Client: The target is the transcriptional regulator MraZ from Paracoccaceae: MARRFRGQFHQKVDAKGRVSIPALFRRVIEACDPDHVDGQRPNLVIHFGPRTQAFLTGYTIEAMDDIDRRIDALPRGSRARRTLELTVHGQSLPTQLDEDGRIVLPQRLRERLGLEGEAFFIAAGDSFQIWKPETFEIEEARTEAWLEEQGPDFDPFSLLPDLPGTDGGA

The starting minibinder is: SVLEKLEELRSLREKIPKDLAKEAEYMIENYEEYMESLSPSRKANFINGAEAFYNYTMALLAELEAEAEEEEEQ

Backbone model:
């Protein structure tokens, strides 16, 4: 079963804020929900973040549990832990797909993103992002401009770190 | 074309899971809107999503058909 989100999809948002999660993304959400049973509604977490964030992030239950464990490993009362509790736990919306594979986006989040009947979903590994389509186009153009500034010979895969423990000779 | 791929999936709706058949129908219903978009990015992003969806669905169908053949042999 797939454990990583892949792909990008446009989805219509109705007047009540209902939006279908792309079918491929629903399969990842189901696979990464440890309590999911066939015929029951799968769970995910929507992280809406600070007001300046132009997108929402959807996390699988497994991905959010990993984040929670890492926050719990920080010293209780530390600045780092308090910050993450406020910005991650406090800015998260537990969410469940309905029988038709839809979620309800609260009106405040729809207004914050400026959604006008359509949302753009794009994979980000163990999470996905939800954007106003027009806002994503601006962000996409910025990424392309940055890549052009790196020169025609720039290989984006060079951004990846070397992995420790490869065959010993790399 | 992407439309031809999506129409192939619609013709296979009895052999693939209903959620994927509904997604294919959704993409077909919206195909003209995205192809007529003045935004090249919006058009390209729709095509990329539909291609990924088609490839996933066809791979799943192949697995389902292989499983059915194994059960008949037993």
């Amino acid at each position: 079963m797939a454990r990583r989100f892949r792909g990008q999809f446009h989805q219509k948002v109705d007047a009540k804020g209902r939006v279908s999660i792309p079918a491929l993304f629903r399969r990842v959400i189901e696979a990464c929900d440890p309590d999911h049973v066939d015929g029951q509604r799968p769970n995910l977490v929507i992280h809406f973040g600070p007001r300046t964030q132009a997108f929402l992030t959807g996390y699988t239950i497994e991905a959010m549990d990993d984040i929670d464990r890492r926050i719990d490993a920080l010293p209780r009362g530390s600045r780092a832990r308090r910050t993450l509790e406020l910005t991650v736990h406090g800015q998260s919306l537990p969410t469940q797909l309905d029988e038709d594979g839809r979620i309800v986006l609260p009106q405040r989040l729809r207004e914050r993103l400026g959604l006008e009947g359509e949302a753009f979903f794009i994979a980000a590994g163990d999470s996905f992002q939800i954007w106003k389509p027009e806002t994503f186009e601006i962000e996409e153009a910025r990424t392309e401009a940055w890549l052009e500034e790196q020169g025609p010979d720039f290989d984006p895969f060079s951004l990846l770190p070397d992995l420790p423990g490869t065959d010993g000779g790399a | 074309s992407v439309l031809e791929k999506l129409e192939e999936l619609r013709s296979l709706r009895e052999k693939i899971p209903k959620d994927l058949a509904k997604e294919a129908e959704y993409m077909i219903e919206n195909y003209e809107e995205y192809m007529e978009s003045l935004s090249p990015s919006r058009k390209a992003n729709f095509i990329n999503g539909a291609e990924a969806f088609y490839n996933y669905t066809m791979a799943l169908l192949a697995e389902l058909e292989a499983e059915a053949e194994e059960e008949e042999e037993q």

Consultant: All structures and binding outcomes here are computational estimates, and none has been measured.

Client: What does Y26F do to the binder?

Consultant: It is predicted to bind better and becomes the parent sequence. On the second helix, Tyr26 lies against the target's Gln11 and Lys12 and hydrogen bonds to the Lys12 backbone. Phe26 gives up that bond but keeps both packing contacts, suggesting that the ring matters more than the hydroxyl.

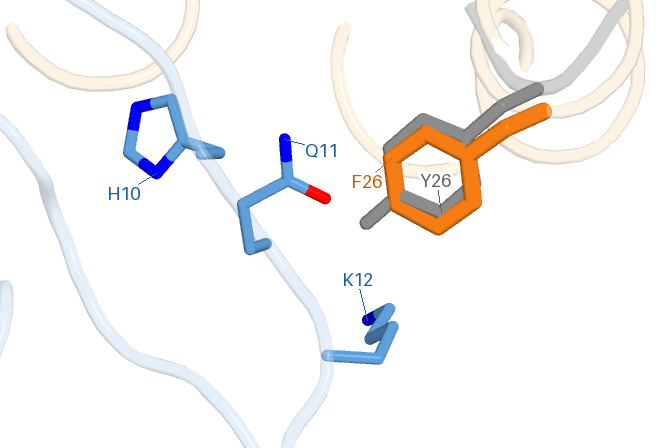
Y26F beside target His10, Gln11 and Lys12, with the old side chain gray, the new one orange and the target's residues blue. In every panel, a dashed line is a polar contact in that particular model; a bond that most other predictions lack is treated as absent in the text.

Client: What about F26Y+A52V?

Consultant: The calculation favors it, so it is the new parent sequence. Tyr26 regains its backbone bond. On the third helix, Ala52 only grazes target Leu24, whereas Val52 rests on target Gly7. With the tyrosine restored, only Val52 differs from the start, so it appears responsible for the gain, perhaps by filling space beside the glycine.

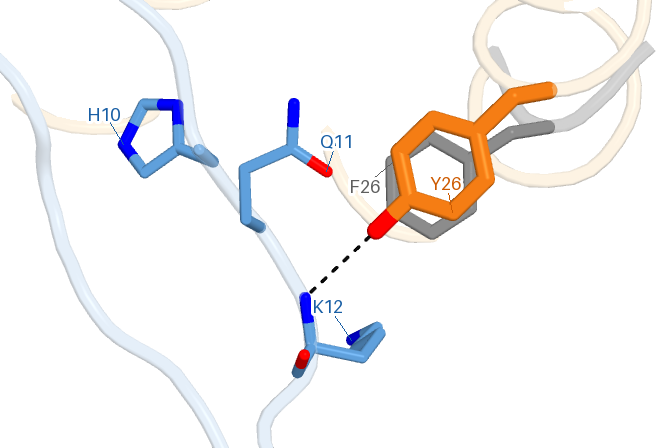
F26Y near target His10, Gln11 and Lys12.

Client: How does F46P+L60Y fare?

Consultant: It is predicted to bind far worse, and the parent sequence stays. Pro46 loses phenylalanine's faint contact with target His10, while Tyr60, like leucine, only brushes target Arg27. Binder Tyr34 also loses its contacts with target Glu118. Proline may distort the third helix, though neither edit is tested alone.

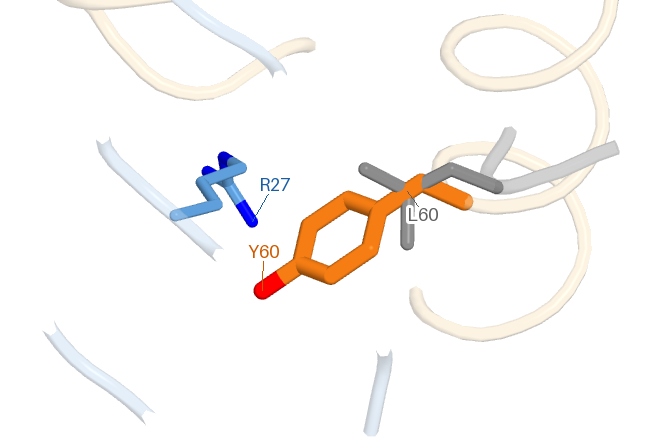
L60Y beside target Arg27.

Client: And D19Q?

Consultant: This is a poorer predicted binder, so Asp19 stays. Its salt bridge with target Arg27 gives way to a hydrogen bond and packing from glutamine, and binder Tyr34 lets go of target Glu118. A neutral amide is probably a weaker partner for arginine than a carboxylate.

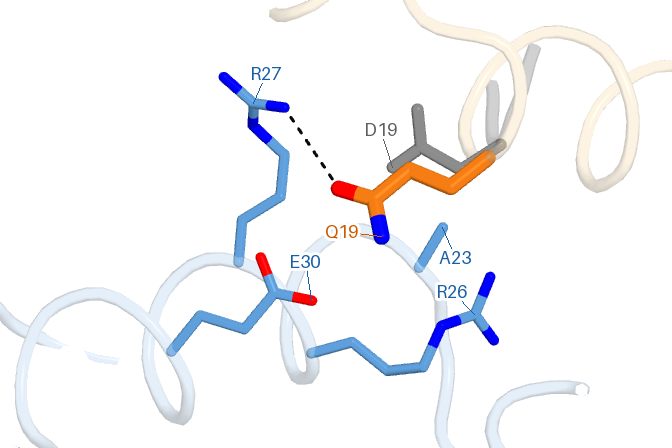
D19Q among target Ala23, Arg26, Arg27 and Glu30.

Client: What happens with Y26S+M27W+S39K+V52M?

Consultant: The calculation strongly disfavors it, and it is dropped. Ser26 loses the ring's hold on target Gln11 and Lys12. Trp27 still meets target Phe9, Lys39 swaps a hydrogen bond for a salt bridge with target Glu137, and Met52 reaches target Leu24 as well as Gly7. Binder Ser41, however, loses target Glu137 and Glu140. The added contacts apparently cannot offset the losses.

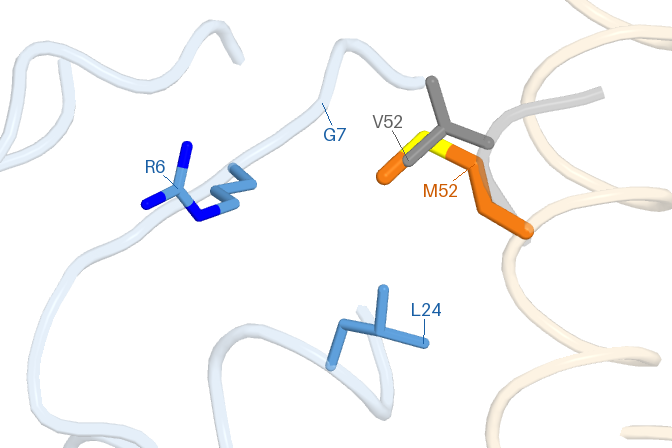
V52M near target Arg6, Gly7 and Leu24.

Client: How about D19F+E23T+S41R+Y56Q?

Consultant: By the model it is much less likely to bind, and the parent sequence stands. No reliable pose emerges, so the new contacts are unknown. The edits replace Asp19 and Tyr56, both partners of target Arg27, along with Glu23 at target Ala23 and Ser41 at target Glu137 and Glu140. The blame cannot be divided among them.

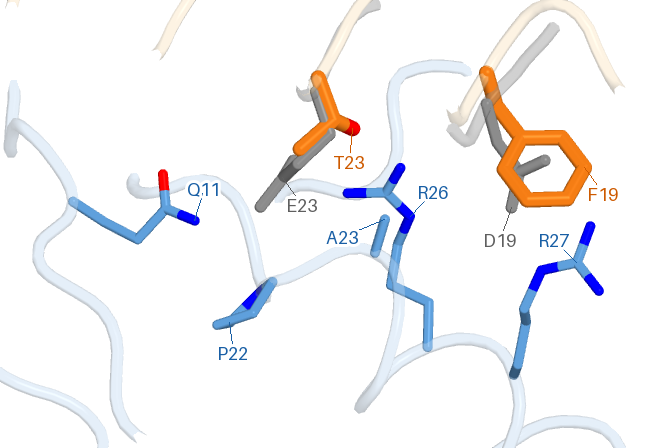
D19F and E23T, laid onto the parent sequence's pose, near target Gln11, Ala23, Arg26 and Arg27.

Client: What does E23M+Y26T give?

Consultant: A far poorer predicted binder, which is set aside. Met23 packs against target Phe9, Ala23 and Leu24 but lacks glutamate's hydrogen bond to the Ala23 backbone. Thr26 makes no lasting contact, and binder Met27 loses target Phe9. Extra hydrophobic contact seems a poor exchange for that bond and the ring.

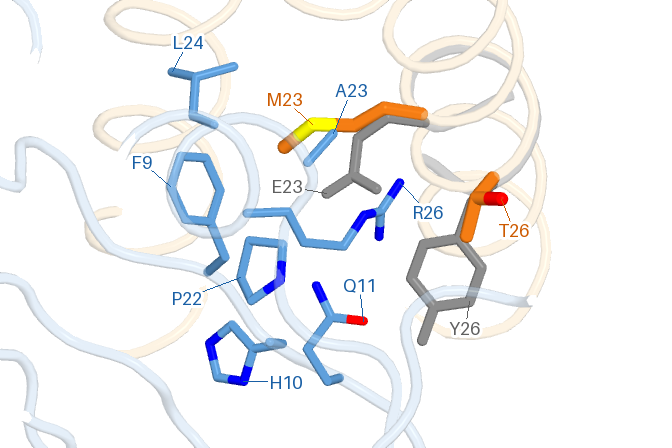
E23M and Y26T near target Phe9, Gln11, Ala23 and Leu24.

Client: And N30D+V52M?

Consultant: It is predicted to bind much worse and is not kept. In the parent sequence, Asn30 just skims target Lys12 and Val52 sits on target Gly7. The variant's placement is too uncertain for contacts to explain the result. Both variants with Met52 fare badly, but each carries other edits.

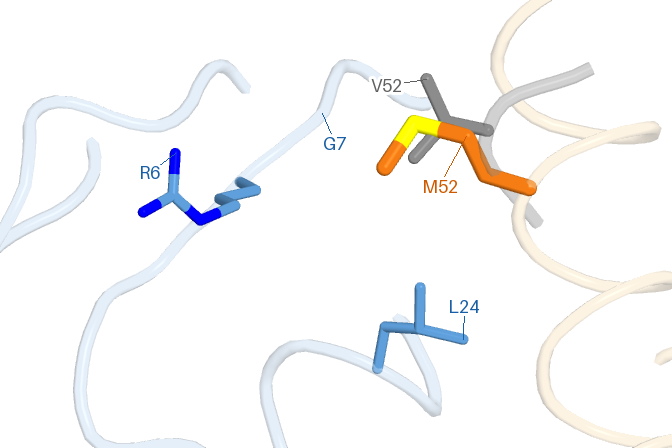
V52M with target Arg6, Gly7 and Leu24.

Client: What is the prediction for E23Y?

Consultant: It is disfavored, so Glu23 remains. Tyrosine spreads across target Phe9, Gln11, Pro22 and Ala23 and hydrogen bonds to Gln11, but the bond to the Ala23 backbone disappears. Binder Ser41 also trades its hydrogen bond with target Glu140 for one with Glu137. The bulky ring may shift the binder, so touching more residues need not help.

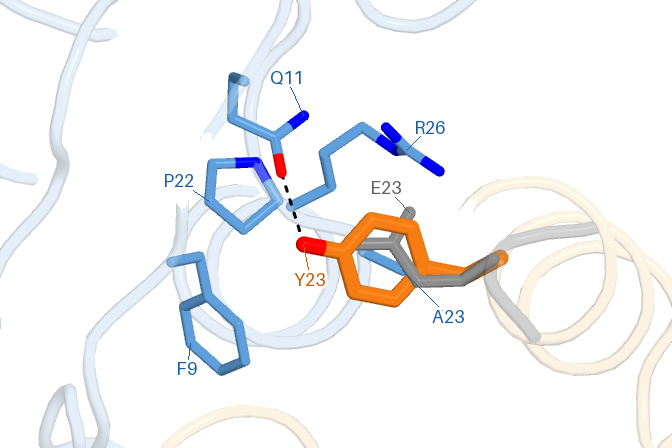
E23Y among target Phe9, Gln11, Pro22 and Ala23.

Client: How does Y26W compare?

Consultant: The model makes it less likely to bind, and Tyr26 is retained. Tryptophan leans on target Lys12, losing the backbone bond and the packing on target Gln11. Phenylalanine does well without that bond, so the larger ring's fit is the likelier problem.

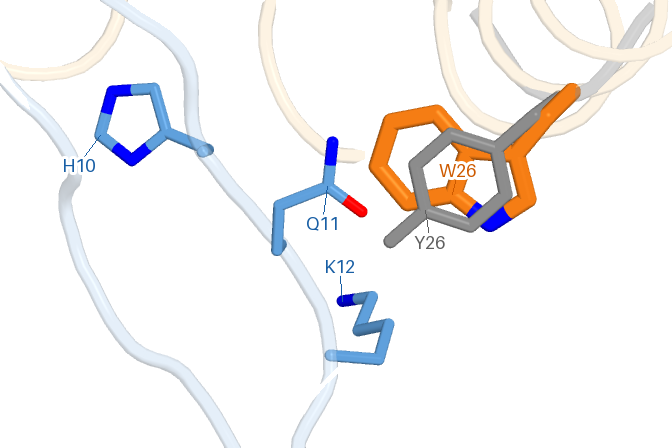
Y26W beside target His10, Gln11 and Lys12.

Client: What about E23Q+Y26F+N45Q+G49S?

Consultant: It is predicted to bind worse, leaving the parent sequence unchanged. Gln23 preserves the contacts with target Ala23, and Phe26 packs without the backbone bond. Gln45 loses asparagine's hydrogen bonds to target Gln8 but gains one to His10. Ser49, where glycine hardly makes contact, bonds to the target's Gln8 backbone and meets Phe9. Binder Met27 and Val52 lose target Phe9 and Gly7, so the additions may displace useful packing.

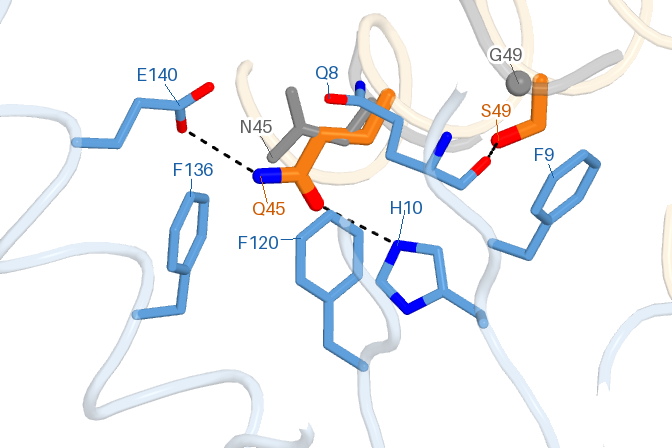
N45Q and G49S near target Gln8, Phe9, His10, Phe120 and Glu140.

Client: And D19Y+Y26Q?

Consultant: The calculation weighs heavily against it, and it goes no further. It has no dependable pose. Removing both the charge facing target Arg27 and the ring on target Gln11 plausibly weakens two anchors of the second helix at once.

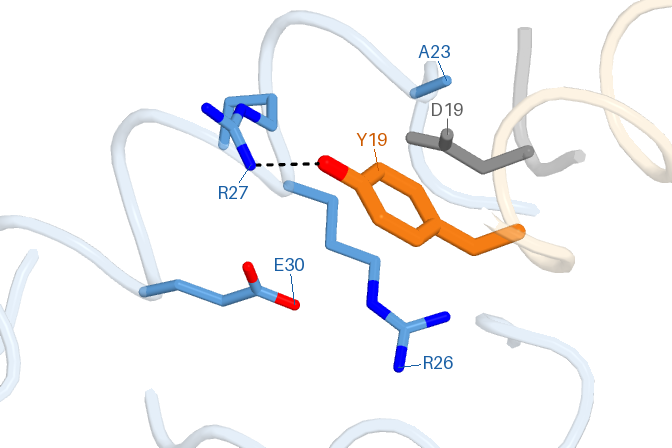
D19Y near target Ala23, Arg26, Arg27 and Glu30.

Client: What does N48F+Y56F do?

Consultant: It gives a poorer predicted binder and is not adopted. Phe48 still packs on target Gln8 but cannot hydrogen bond to it as asparagine does. Phe56 covers target Leu24 and Arg27 just as tyrosine does. The lost bond is the visible difference, although the missing hydroxyl could also matter.

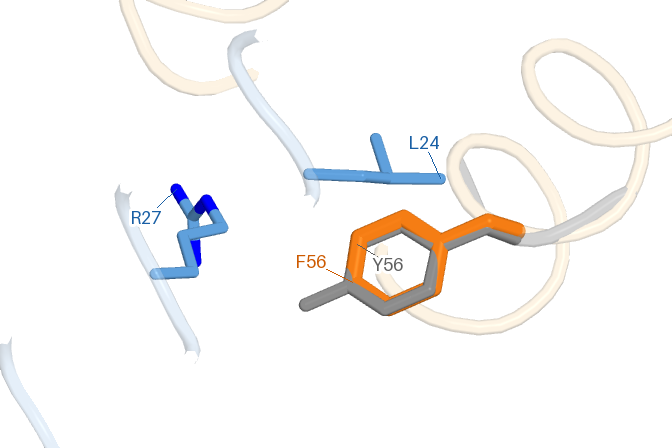
Y56F against target Leu24 and Arg27.

Client: How does P17R+N30H come out?

Consultant: It is far less likely to bind, by the model, so the parent sequence holds. Pro17, in a loop, normally rests on target Arg27, and Asn30 lies at the edge of target Lys12. Arginine might repel Arg27 or loosen the loop, but without a trustworthy pose that is conjecture.

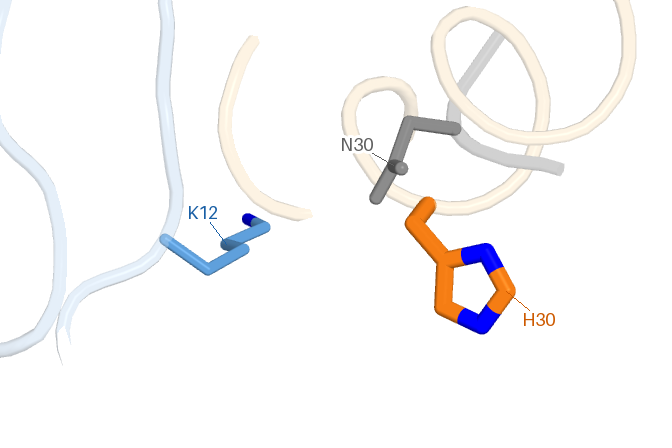
N30H, laid onto the parent sequence's pose, beside target Lys12.

Client: What about D19G+L20M?

Consultant: The calculation disfavors it, and neither edit is kept. Met20 adds target Leu24 to leucine's contact with Arg27, but Gly19 forfeits the Arg27 salt bridge, and binder Glu23 loses its bond to the target's Ala23 backbone. As with Gln19, the missing charge may be costly, and glycine can also destabilize a helix.

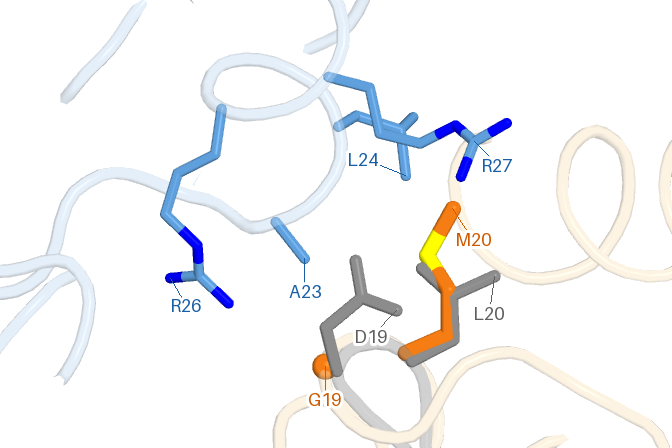
L20M and D19G near target Ala23, Leu24, Arg26 and Arg27.

Client: And E23K+Y26H+E33Y+F53V?

Consultant: It is predicted to bind far worse and is discarded. The model cannot place it with confidence. The edits reverse the charge beside target Ala23, change the ring on target Gln11, remove the salt bridge to target Lys12 and shrink the side chain on target Leu24. Any of these could contribute.

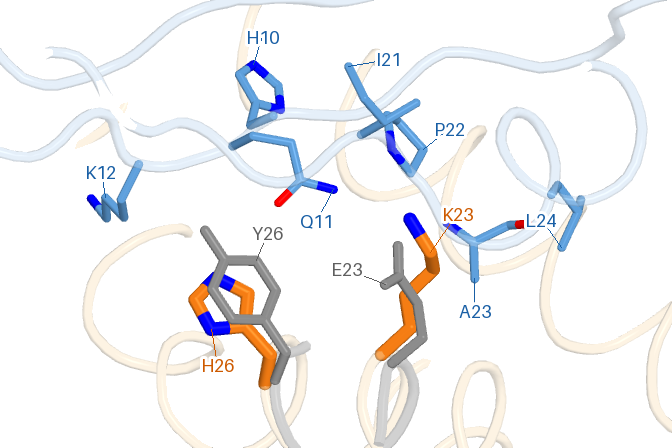
E23K and Y26H, laid onto the parent sequence's pose, near target Gln11, Lys12, Pro22 and Ala23.

Client: How does L20Y+E23M+E33W+S41Y fare?

Consultant: It is a much poorer predicted binder, again without a settled pose, and the parent sequence stays. Aromatics replace Leu20 at target Arg27, Glu33 at target Lys12 and Ser41 at target Glu137 and Glu140, while methionine replaces Glu23 at target Ala23. Crowding and lost polar bonds are both plausible causes.

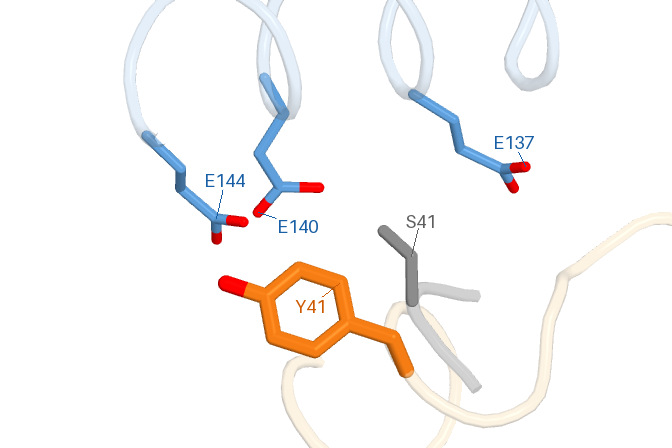
S41Y, laid onto the parent sequence's pose, near target Glu137, Glu140 and Glu144.

Client: What happens with R42F+K43S+N45H+A59E?

Consultant: It is predicted to bind better and becomes the parent sequence. Arg42 forms a salt bridge with target Glu118 but sits near the positive target Lys12. Phe42 instead packs on target His10, Glu118 and Pro133, with a backbone hydrogen bond to His10. His45 gives up target Gln8, keeps Phe120 and the bond to Glu140, and adds packing on Phe136 and Glu140. Positions 43 and 59 have no stable target contact before or after. Ring packing and reduced repulsion may explain the gain, though no edit is isolated.

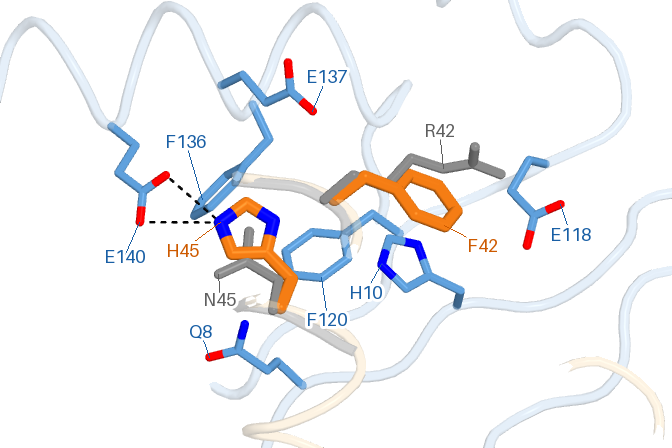
N45H and R42F among target Gln8, His10, Glu118, Phe120, Phe136 and Glu140.

Client: Which design is best overall?

Consultant: That variant, carrying R42F+K43S+N45H+A52V+A59E relative to the start. It is predicted to bind far better than the starting design, with a confidently modelled interface.

Its sequence is: SVLEKLEELRSLREKIPKDLAKEAEYMIENYEEYMESLSPSFSAHFINGAEVFYNYTMELLAELEAEAEEEEEQ

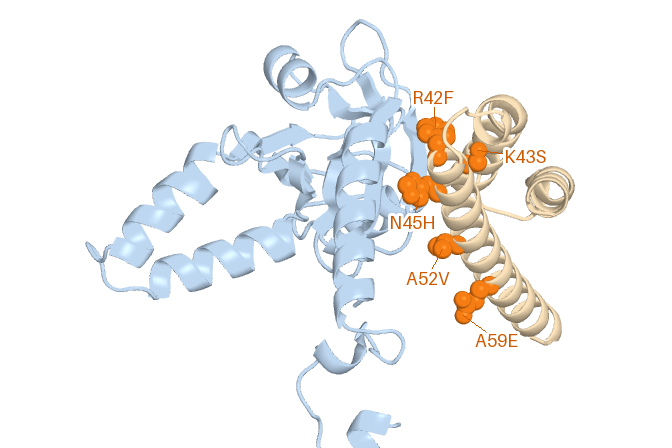
The final complex, with the target pale blue, the binder pale orange and side chains that differ from the start as orange spheres.

Client: What does this target want from a binder?

Consultant: On the second helix, the predictions favor Asp19 paired with target Arg27, Glu23 bonded to the target's Ala23 backbone, and tyrosine or phenylalanine at 26 beside target Gln11 and Lys12. The best design also keeps Leu20 on target Arg27, Met27 on target Phe9, Glu33 paired with target Lys12, and Tyr34 on target His10 and Glu118.

On the third helix, they favor a compact valine at 52 against target Gly7 and, as part of a combined change, Phe42 and His45 on the target surface running from His10 to Phe120 and Phe136. Small Ser39 and Ser41 meet target Glu137, polar Asn48 meets target Gln8, and aromatic Phe53 and Tyr56 cover target Leu24.

They argue against neutralizing Asp19, or placing tyrosine at 23 or tryptophan at 26. On the weaker evidence of combined edits, they also disfavor small residues at 26, proline at 46, methionine at 52, and added bulk that costs existing salt bridges or hydrogen bonds without fitting the surface.